Target: a bacterial DUF2147 domain-containing protein.

Target sequence: MFRTLLFLQLVALAVFAGDENVKGRWETFDDETGKAKSIIRLYVEKGELKGAVDSLLPWPGKSPDRVCEECSDERKGKPIRGMTVLWGMKSHGSSWEDGRILDPGNGKIYRCKLTISQDGKTLTVRGFIGFSLLGRSQQWKRVE

Starting minibinder sequence: MKDIEEFIKNFNPEDVKDPKKRKKYTDKLEKFYDELKKIEDEEEREKLMAKSKEISKKLFKFV

Computed backbone of the complex, before any changes:
């Protein structure tokens, strides 16, 4: 009887911790220069983890009002600022999987998974095709 | 098969700077991934897959 109650408490805590661990604002970085590129807001809507571009940081030769010219869906021609670029994530403990991520520069959509660090300050974001072999990983840093 | 090898041989890292070319290369790589899985010779498949993996690291970008 006491062992069953303990298991229920542990399961409840893990579920709440998982959702809160990834929500918030995350800074992304340019792979070549290491400079901050954008702020992405991660949030939960109807049980789905989503990410939207909260802001685009200053970048030489790029308008903060730039649009997704190469998108092939309803996002074509829409401002990248405010755009949903990450969606469809399913929780798997300390990771979120089976999602999608948009490259608003060329309009391509990749499969996506996220893993949060133990201290909750670093998010590893992998966009890929197939079973994760062909892809790229980036680290986003928590802003708060 | 020949198309995959030609794609890998002709890939130019400078093309990543052009969003339209990056989209074309990404679409080709995605198509070729299905073909790569079907290669029967394990050594050839692993060799081409490793080269495709290195290209994907340069080709894929996000926010």
């Amino acid at each position: 009887m006491f062992r069953t109650l303990l298991f229920l408490q542990l399961v409840a805590l893990a579920v709440f911790a998982g959702d809160e661990n990834v929500k918030g604002r995350w800074e992304t970085f340019d792979d070549e220069t290491g400079k901050a590129k954008s702020i992405i807001r991660l949030y939960v809507e109807k049980g789905e983890l989503k990410g939207a571009v909260d802001s685009l940081l200053p970048w030489p030769g790029k308008s903060p009002d730039r649009v997704c010219e190469e998108c092939s869906d309803e996002r074509k021609g829409k401002p990248i600022r405010g755009m949903t670029v990450l969606w469809g994530m399913k929780s798997h403990g300390s990771s979120w999987e089976d999602g999608r991520i948009l490259d608003p520069g060329n309009g391509k959509i990749y499969r996506c998974k996220l893993t949060i660090s133990q201290d909750g300050k670093t998010l590893t974001v992998r966009g890929f095709i197939g079973f994760s072999l062909l892809g790229r990983s980036q680290q986003w840093k928590r802003v708060e | 098969m020949k198309d995959i090898e030609e794609f890998i041989k002709n890939f130019n890292p400078e093309d990543v700077k052009d969003p339209k070319k990056r989209k074309k290369y990404t679409d080709k790589l995605e198509k070729f991934y299905d073909e790569l899985k079907k290669i029967e010779d394990e050594e050839e498949r692993e060799k081409l897959m490793a080269k495709s993996k290195e290209i994907s690291k340069k080709l894929f970008k996000f926010v």

Every structure and binding outcome here comes from computation, and nothing has been measured.

## Trial 1

Does p.Lys57Glu/p.Phe60Ile/p.Val63Ile favour binding or disfavour it, relative to the reference (the best binder so far, initially the starting sequence)?

Prediction: It strongly disfavours it. In the reference, the backbone of Lys57 in helix 4 hydrogen-bonds to target Arg136. In the binder's tail, Phe60 lies against target Tyr110, Phe128 and Ile129, and Val63 against target Ile40 and Trp140. The variant cannot be placed reliably, and no single substitution can be blamed.

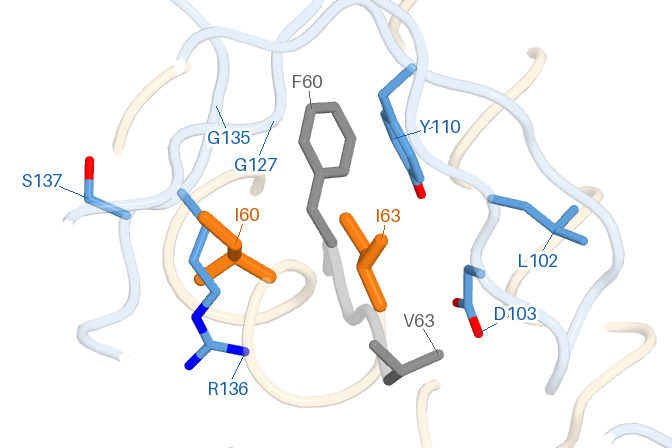
Substitutions p.Val63Ile and p.Phe60Ile, overlaid on the reference pose near target Tyr110 and Arg136, with old side chains gray, new ones orange and target residues blue. Dashes in these pictures mark polar contacts in a single prediction; only those that persist from model to model count as bonds in the text.

## Trial 2

Is p.Pro19Ser a neutral change as far as binding goes?

Prediction: Yes, roughly neutral. Pro19 in helix 3 only grazes target Gly105 and Asn106. Serine does likewise and also brushes target Glu70, so little seems to be at stake. The reference stays.

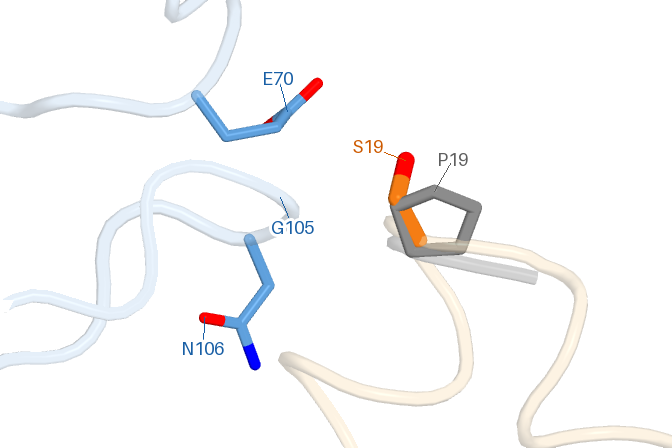
Substitution p.Pro19Ser beside target Glu70, Gly105 and Asn106.

## Trial 3

Assess whether p.Thr26Ala damages binding to the target.

Prediction: It doesn't; binding improves greatly. Thr26 in helix 3 rests on target Lys108 and Tyr110, while alanine keeps only Lys108. Binder Tyr33 gains target Phe131, and binder Phe60 moves from target Phe128, Ile129 and Gly135 to Ile101. A smaller side chain that favours helices may let the binder settle better. This variant becomes the reference.

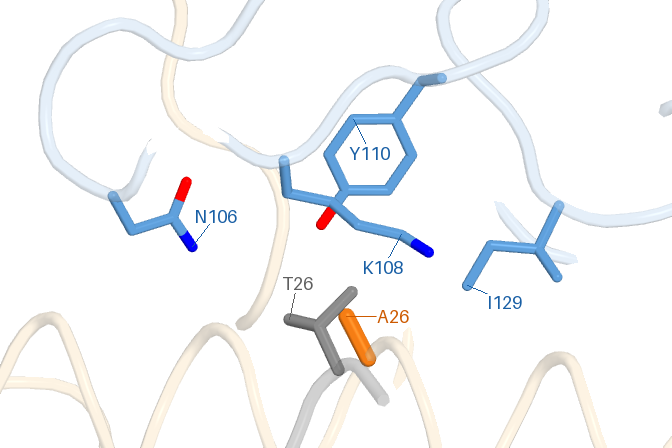
Substitution p.Thr26Ala beside target Lys108 and Tyr110.

## Trial 4

Is p.Ser56Ala/p.Lys57Glu/p.Val63Ile deleterious to binding of the target?

Prediction: No; it is advantageous. Ala56 gives up serine's hydrogen bond to the backbone of target Gly135 but stays against Leu134. Glu57 keeps the backbone bond to target Arg136, whose charge may suit it better than lysine. Ile63 retains target Ile40 and Pro104 and trades Val53 for Leu56 and Ile80, plausibly filling that hydrophobic patch better.

The credit cannot be divided, and all three enter the reference. Two also featured in trial 1, which casts suspicion on p.Phe60Ile there, although the backgrounds differ.

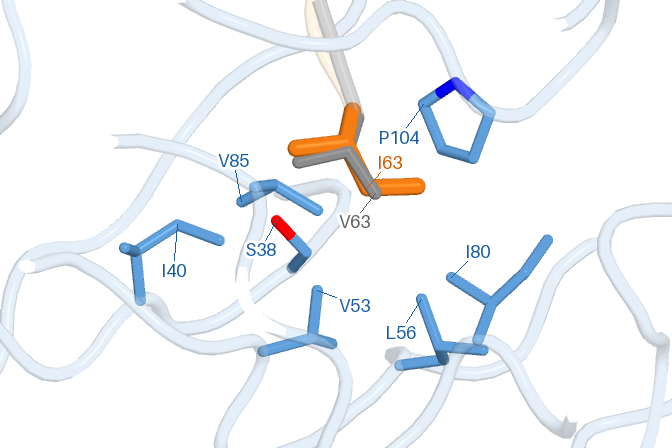
Substitution p.Val63Ile among target Ile40, Leu56, Ile80 and Pro104.

## Trial 5

Does p.Ser52Trp/p.Lys61Arg/p.Ile63Tyr make this binder stickier to the target?

Prediction: No, much less sticky. Trp52 in helix 4 reaches target Ile129 and Leu134, and Arg61 forms salt bridges with target Asp31 and Glu32 but sits near the like-charged Arg136. Tyr63 bonds to target Arg66, abandoning Ile40 and the backbone bonds to Thr28 and Ser38. The binder shifts, suggesting that the added bulk costs more than the new contacts repay.

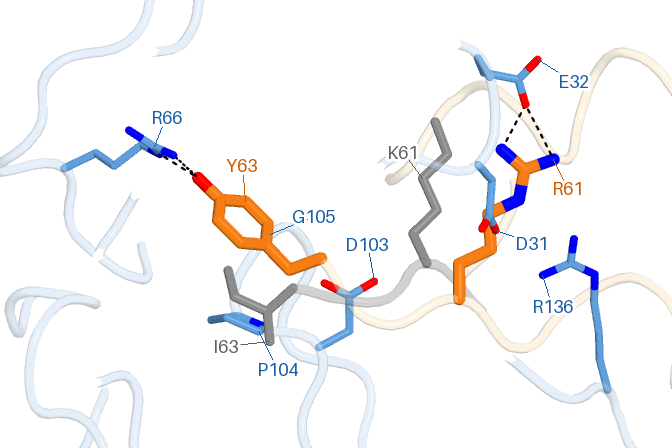
Substitutions p.Ile63Tyr and p.Lys61Arg near target Asp31, Glu32, Arg66 and Arg136.

## Trial 6

Does p.Tyr33Leu/p.Leu36Trp/p.Glu57Leu favour binding or disfavour it?

Prediction: It disfavours it. Tyr33 and Leu36 in helix 3 both touch target Phe131, whereas Leu33 lies against target Ile129 and Leu134 and Trp36 finds no lasting partner. Leu57 adds packing against target Arg136. Uncovering the Phe131 ring is a plausible cost, though it is not tested alone.

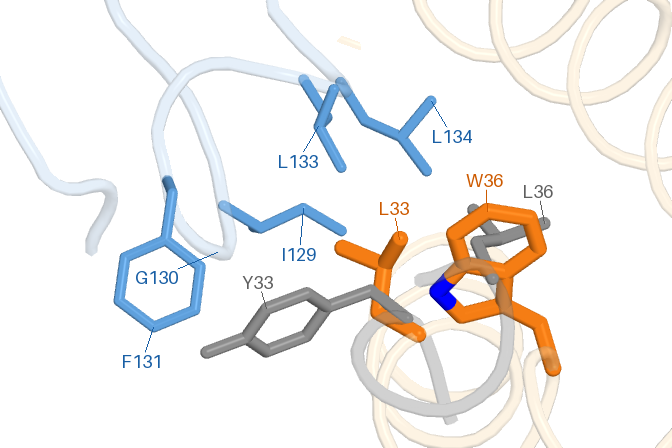
Substitutions p.Tyr33Leu and p.Leu36Trp beside target Ile129, Phe131 and Leu134.

## Trial 7

Is p.Ala26Pro/p.Glu30Pro/p.Lys37Tyr a neutral change as far as binding goes?

Prediction: No, it's highly detrimental. In the current reference, Ala26 touches target Lys108 and Tyr110, Glu30 pairs with that lysine, and binder Lys37 leans on target Phe131. No dependable complex emerges for the variant. Proline cannot donate a backbone hydrogen bond, so two of them probably disrupt helix 3.

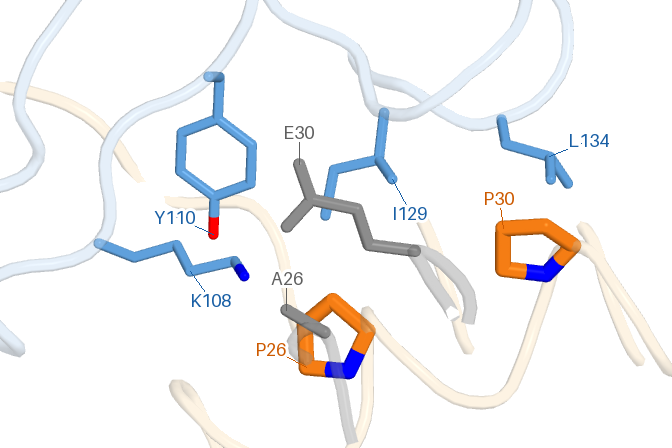
Substitutions p.Ala26Pro and p.Glu30Pro near target Lys108, Tyr110 and Ile129.

## Trial 8

Assess whether p.Asp27Lys/p.Lys53Glu/p.Ala56Ser damages binding to the target.

Prediction: It does; binding suffers badly, and the variant's placement is uncertain. Lysine at 27 replaces a salt-bridge partner of target Lys108 with a like charge. Glu53 puts an acid where lysine lay against target Leu133. Since earlier references carry Ser56, the charge reversals are the likelier causes.

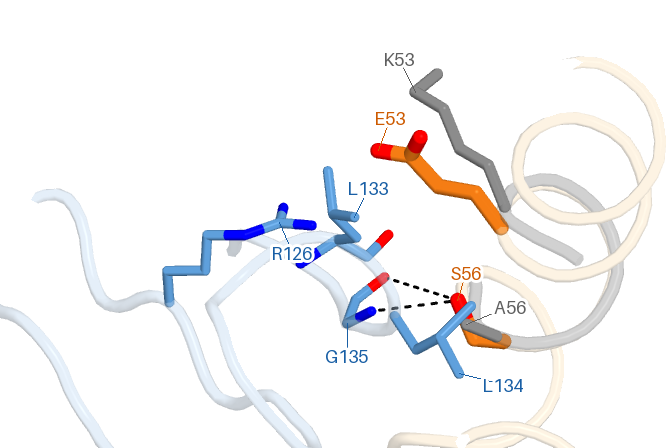
Substitutions p.Ala56Ser and p.Lys53Glu beside target Leu133, Leu134 and Gly135.

## Trial 9

Is p.Met49Arg/p.Phe60His/p.Phe62Thr deleterious to binding of the target?

Prediction: Yes, severely. In the reference, Met49 of helix 4 covers target Phe131 and Leu133, Phe60 lies on target Ile101, Tyr110 and Gly127, and Phe62 on target Val125, Gln138 and Trp140. All three become more polar, probably sacrificing hydrophobic burial, and no convincing pose remains.

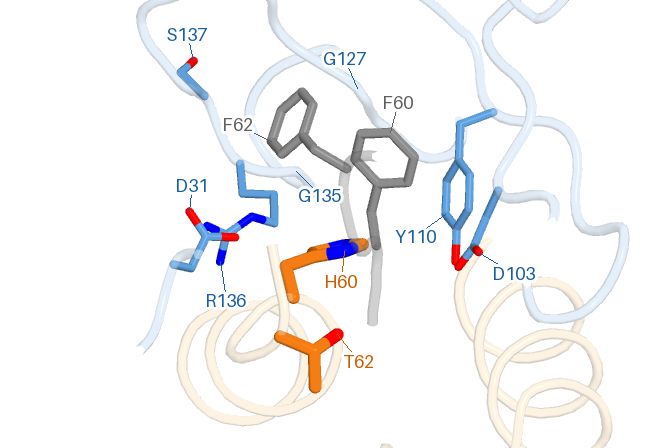
Substitutions p.Phe60His and p.Phe62Thr, overlaid on the reference pose near target Tyr110, Gly127 and Arg136.

## Trial 10

Does p.Lys23Tyr/p.Glu54Lys/p.Phe62Leu make this binder stickier to the target?

Prediction: No, far less sticky. Lys23 of helix 3 normally rests on target Asn106 and Lys108, while Glu54 has no regular partner. Leucine at 62 is hydrophobic but may not replace the ring beside target Trp140. With no trustworthy pose and three substitutions, that explanation is tentative.

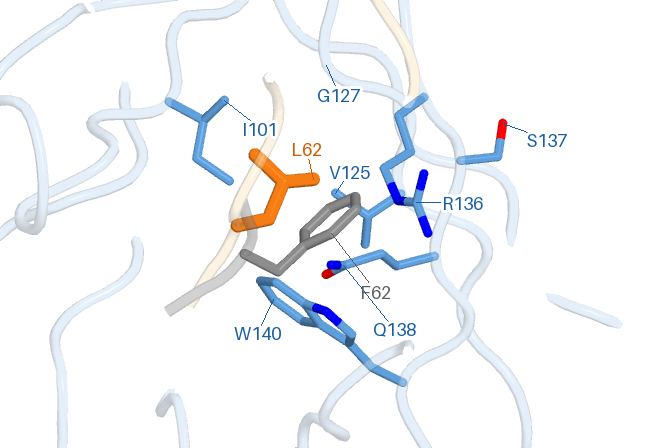
Substitution p.Phe62Leu near target Val125, Gln138 and Trp140.

## Trial 11

Does p.Lys53Leu favour binding or disfavour it?

Prediction: It strongly disfavours it. Lys53 lies against target Leu133, while leucine meets Leu134 instead. Farther away, binder Pro19 loses its backbone bond to target Asn106, and binder Lys20 its salt bridge to target Glu70. Lysine's long, flexible chain may fit this spot better, though the local contacts hardly explain so large a drop.

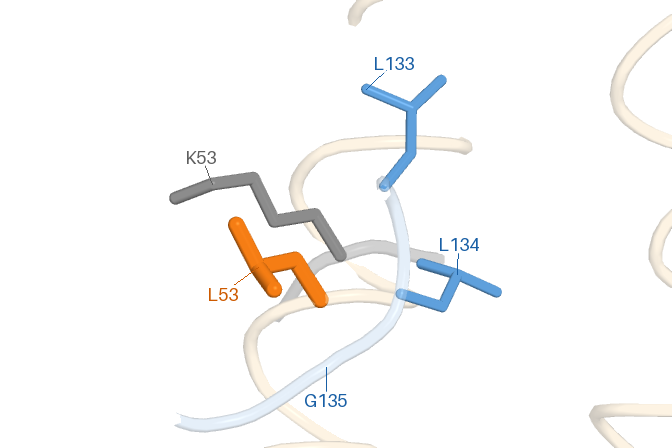
Substitution p.Lys53Leu beside target Leu133 and Leu134.

## Trial 12

Is p.Pro19Ala a neutral change as far as binding goes?

Prediction: No, it's detrimental. Alanine keeps the backbone bond to target Asn106, but binder Tyr33 and Lys37 lose target Phe131. Proline's rigidity may help position helix 3 in this reference, although serine was tolerated in the starting design, where that bond was absent.

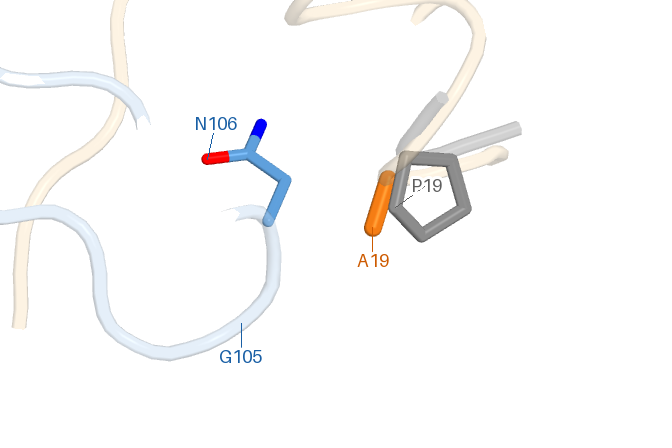
Substitution p.Pro19Ala beside target Gly105 and Asn106.

## Trial 13

Assess whether p.Leu29Phe/p.Lys31Glu/p.Phe60Leu damages binding to the target.

Prediction: It does; binding suffers heavily, with no reliable placement. Phenylalanine at 29 adds bulk where leucine meets target Ile129, while binder Lys31 had no lasting contact to lose. Leu60 removes the ring beside target Tyr110, a recurring suspect, though again not changed alone.

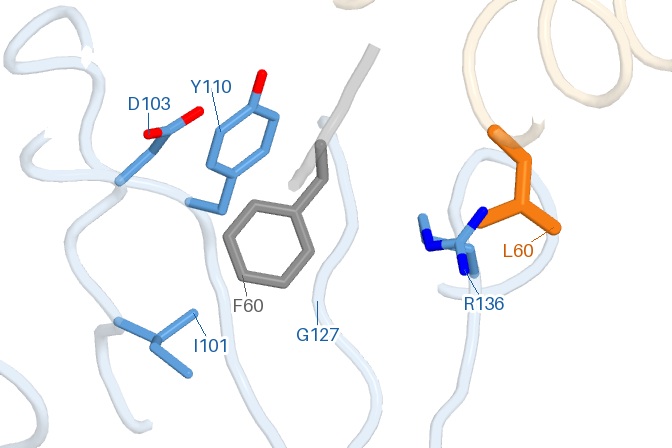
Substitution p.Phe60Leu, overlaid on the reference pose near target Ile101, Tyr110 and Arg136.

## Trial 14

Is p.Lys37Ile deleterious to binding of the target?

Prediction: Yes, deleterious. Binder Lys37 lies against target Phe131, but isoleucine makes no stable contact, and binder Met49 also leaves that ring. The shorter, branched side chain probably lacks the reach, so greater hydrophobicity does not help.

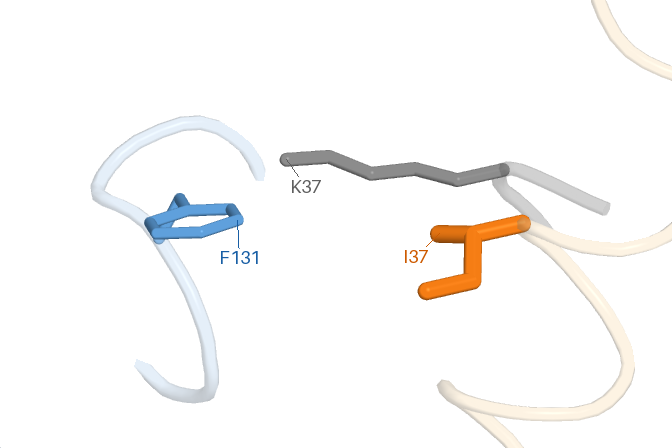
Substitution p.Lys37Ile near target Phe131.

## Trial 15

Does p.Lys37Ile/p.Glu57Lys/p.Phe60Ile make this binder stickier to the target?

Prediction: No, much less sticky. Ile37 again misses target Phe131, and Lys57 loses the backbone bond to target Arg136. Ile60 keeps target Tyr110 and Gly127 but not Ile101 or Asp103. The drop exceeds that of p.Lys37Ile alone, implicating one or both of the other substitutions.

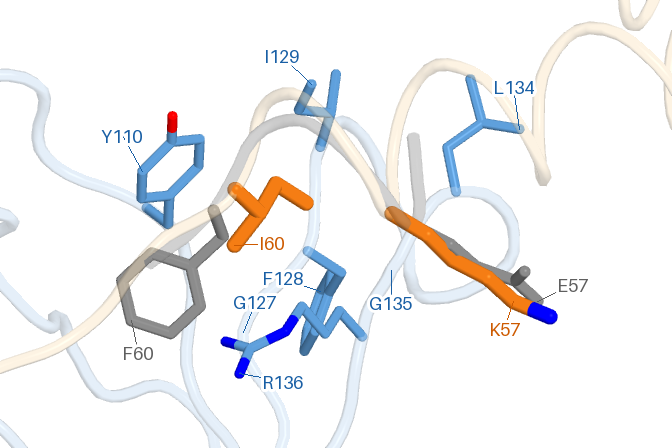
Substitutions p.Phe60Ile and p.Glu57Lys near target Tyr110, Gly127 and Arg136.

## Trial 16

Does p.Glu30Tyr/p.Ala56Ile/p.Lys61Arg favour binding or disfavour it?

Prediction: It strongly disfavours it. Tyrosine cannot replace Glu30's salt bridge with target Lys108, and isoleucine at 56 may crowd target Leu134. Lys61 only skims target Asp103 in the reference. The variant has no credible pose to distinguish these effects.

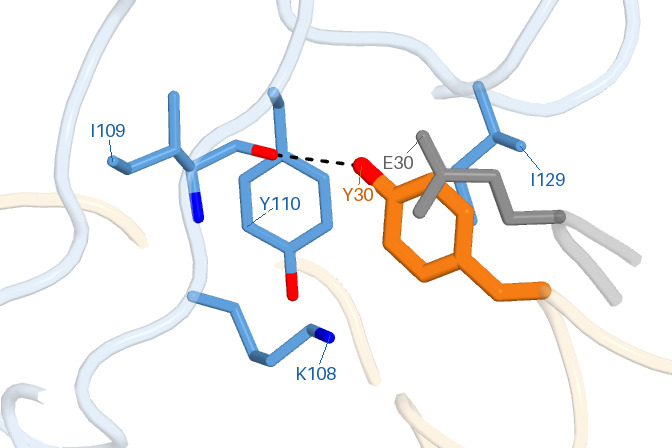
Substitution p.Glu30Tyr near target Lys108, Tyr110 and Ile129.

## Trial 17

Is p.Ser52Arg a neutral change as far as binding goes?

Prediction: No, it's highly detrimental. Ser52 scarcely reaches target Leu134, whereas arginine presses against it and hydrogen-bonds to target Ser132. Yet binder Pro19, Lys20 and Ala26 lose target Asn106, Glu70 and Tyr110, respectively. A large residue here may disturb how the whole binder sits.

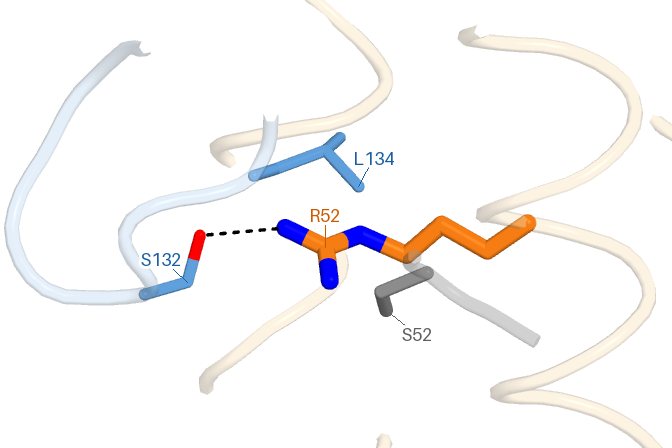
Substitution p.Ser52Arg beside target Ser132 and Leu134.

## Trial 18

Assess whether p.Arg22Ala damages binding to the target.

Prediction: It does; binding suffers greatly. Arg22 in helix 3 forms a salt bridge with target Asp103, while alanine merely brushes target Asn106. The neighbouring bonds from binder Pro19 and Lys20 also disappear, suggesting that this charge pair secures that end of the helix.

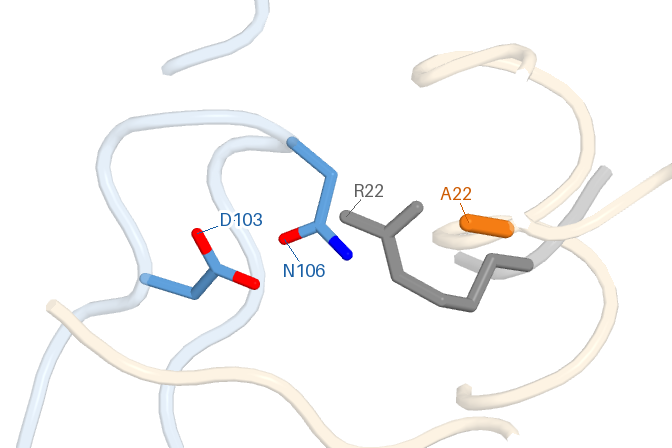
Substitution p.Arg22Ala near target Asp103 and Asn106.

## Trial 19

Is p.Pro19Asn/p.Ser52Lys/p.Glu57Trp deleterious to binding of the target?

Prediction: Yes, severely. Asn19 bonds to the backbone of target Gly105 in place of proline's link to Asn106. Lys52 only grazes target Leu134, and Trp57 adds packing on target Arg136. Binder Tyr33 and Lys37 lose target Phe131, which may contribute, but the responsible substitution is unclear.

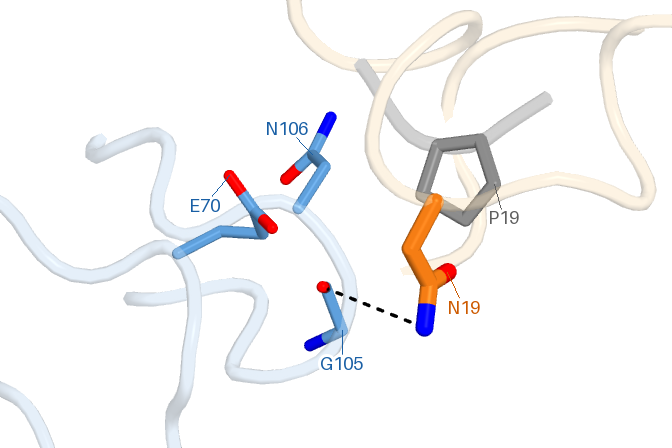
Substitution p.Pro19Asn near target Glu70, Gly105 and Asn106.

## The best design and what the target wants

The best design is the reference from trial 4, carrying p.Thr26Ala/p.Ser56Ala/p.Lys57Glu/p.Val63Ile. It is predicted to bind far better than the starting design, with a confidently modelled interface.

Final sequence: MKDIEEFIKNFNPEDVKDPKKRKKYADKLEKFYDELKKIEDEEEREKLMAKSKEIAEKLFKFI

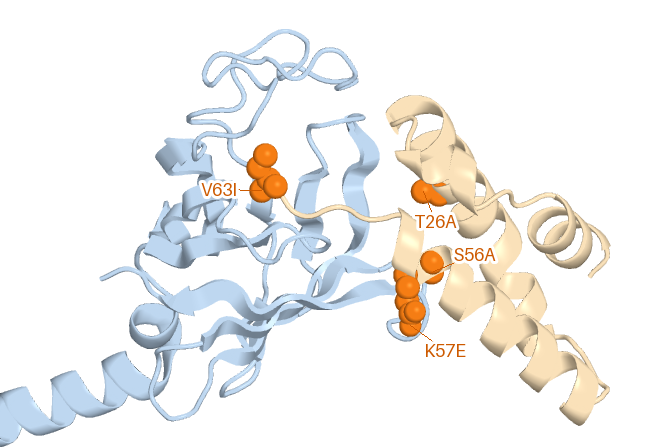
The final complex, with the target pale blue, the binder pale orange and side chains that differ from the start shown as orange spheres.

The predictions favour a hydrophobic tail laid against the target's strands: phenylalanines at binder positions 60 and 62, near target Tyr110 and Trp140, and an aliphatic residue such as isoleucine at 63. The tail's backbone also hydrogen-bonds to target Thr28, Lys37, Ser38 and Arg136. These side-chain preferences rest on combined substitutions.

Along helix 3, they favour complementary charges, with Arg22 facing target Asp103, Lys20 facing target Glu70, and Asp27 and Glu30 facing target Lys108. Arg22 has the most direct support. A small alanine at 26 gives the clearest single gain, and proline is worth keeping at 19.

The target loop from Ile129 to Leu134 is best covered by binder Leu29, Tyr33, Leu36 and Met49, together with the long chains of Lys37 and Lys53. Small residues appear to suit 52 and 56, and glutamate at 57 belongs to the favoured combination.

The predictions argue against prolines in the middle of helix 3, removing or reversing paired charges, replacing the tail's aromatic rings, adding bulk at 52, and swapping Lys37 or Lys53 for branched hydrophobic residues. A new local contact is a poor guide when the rest of the interface slips.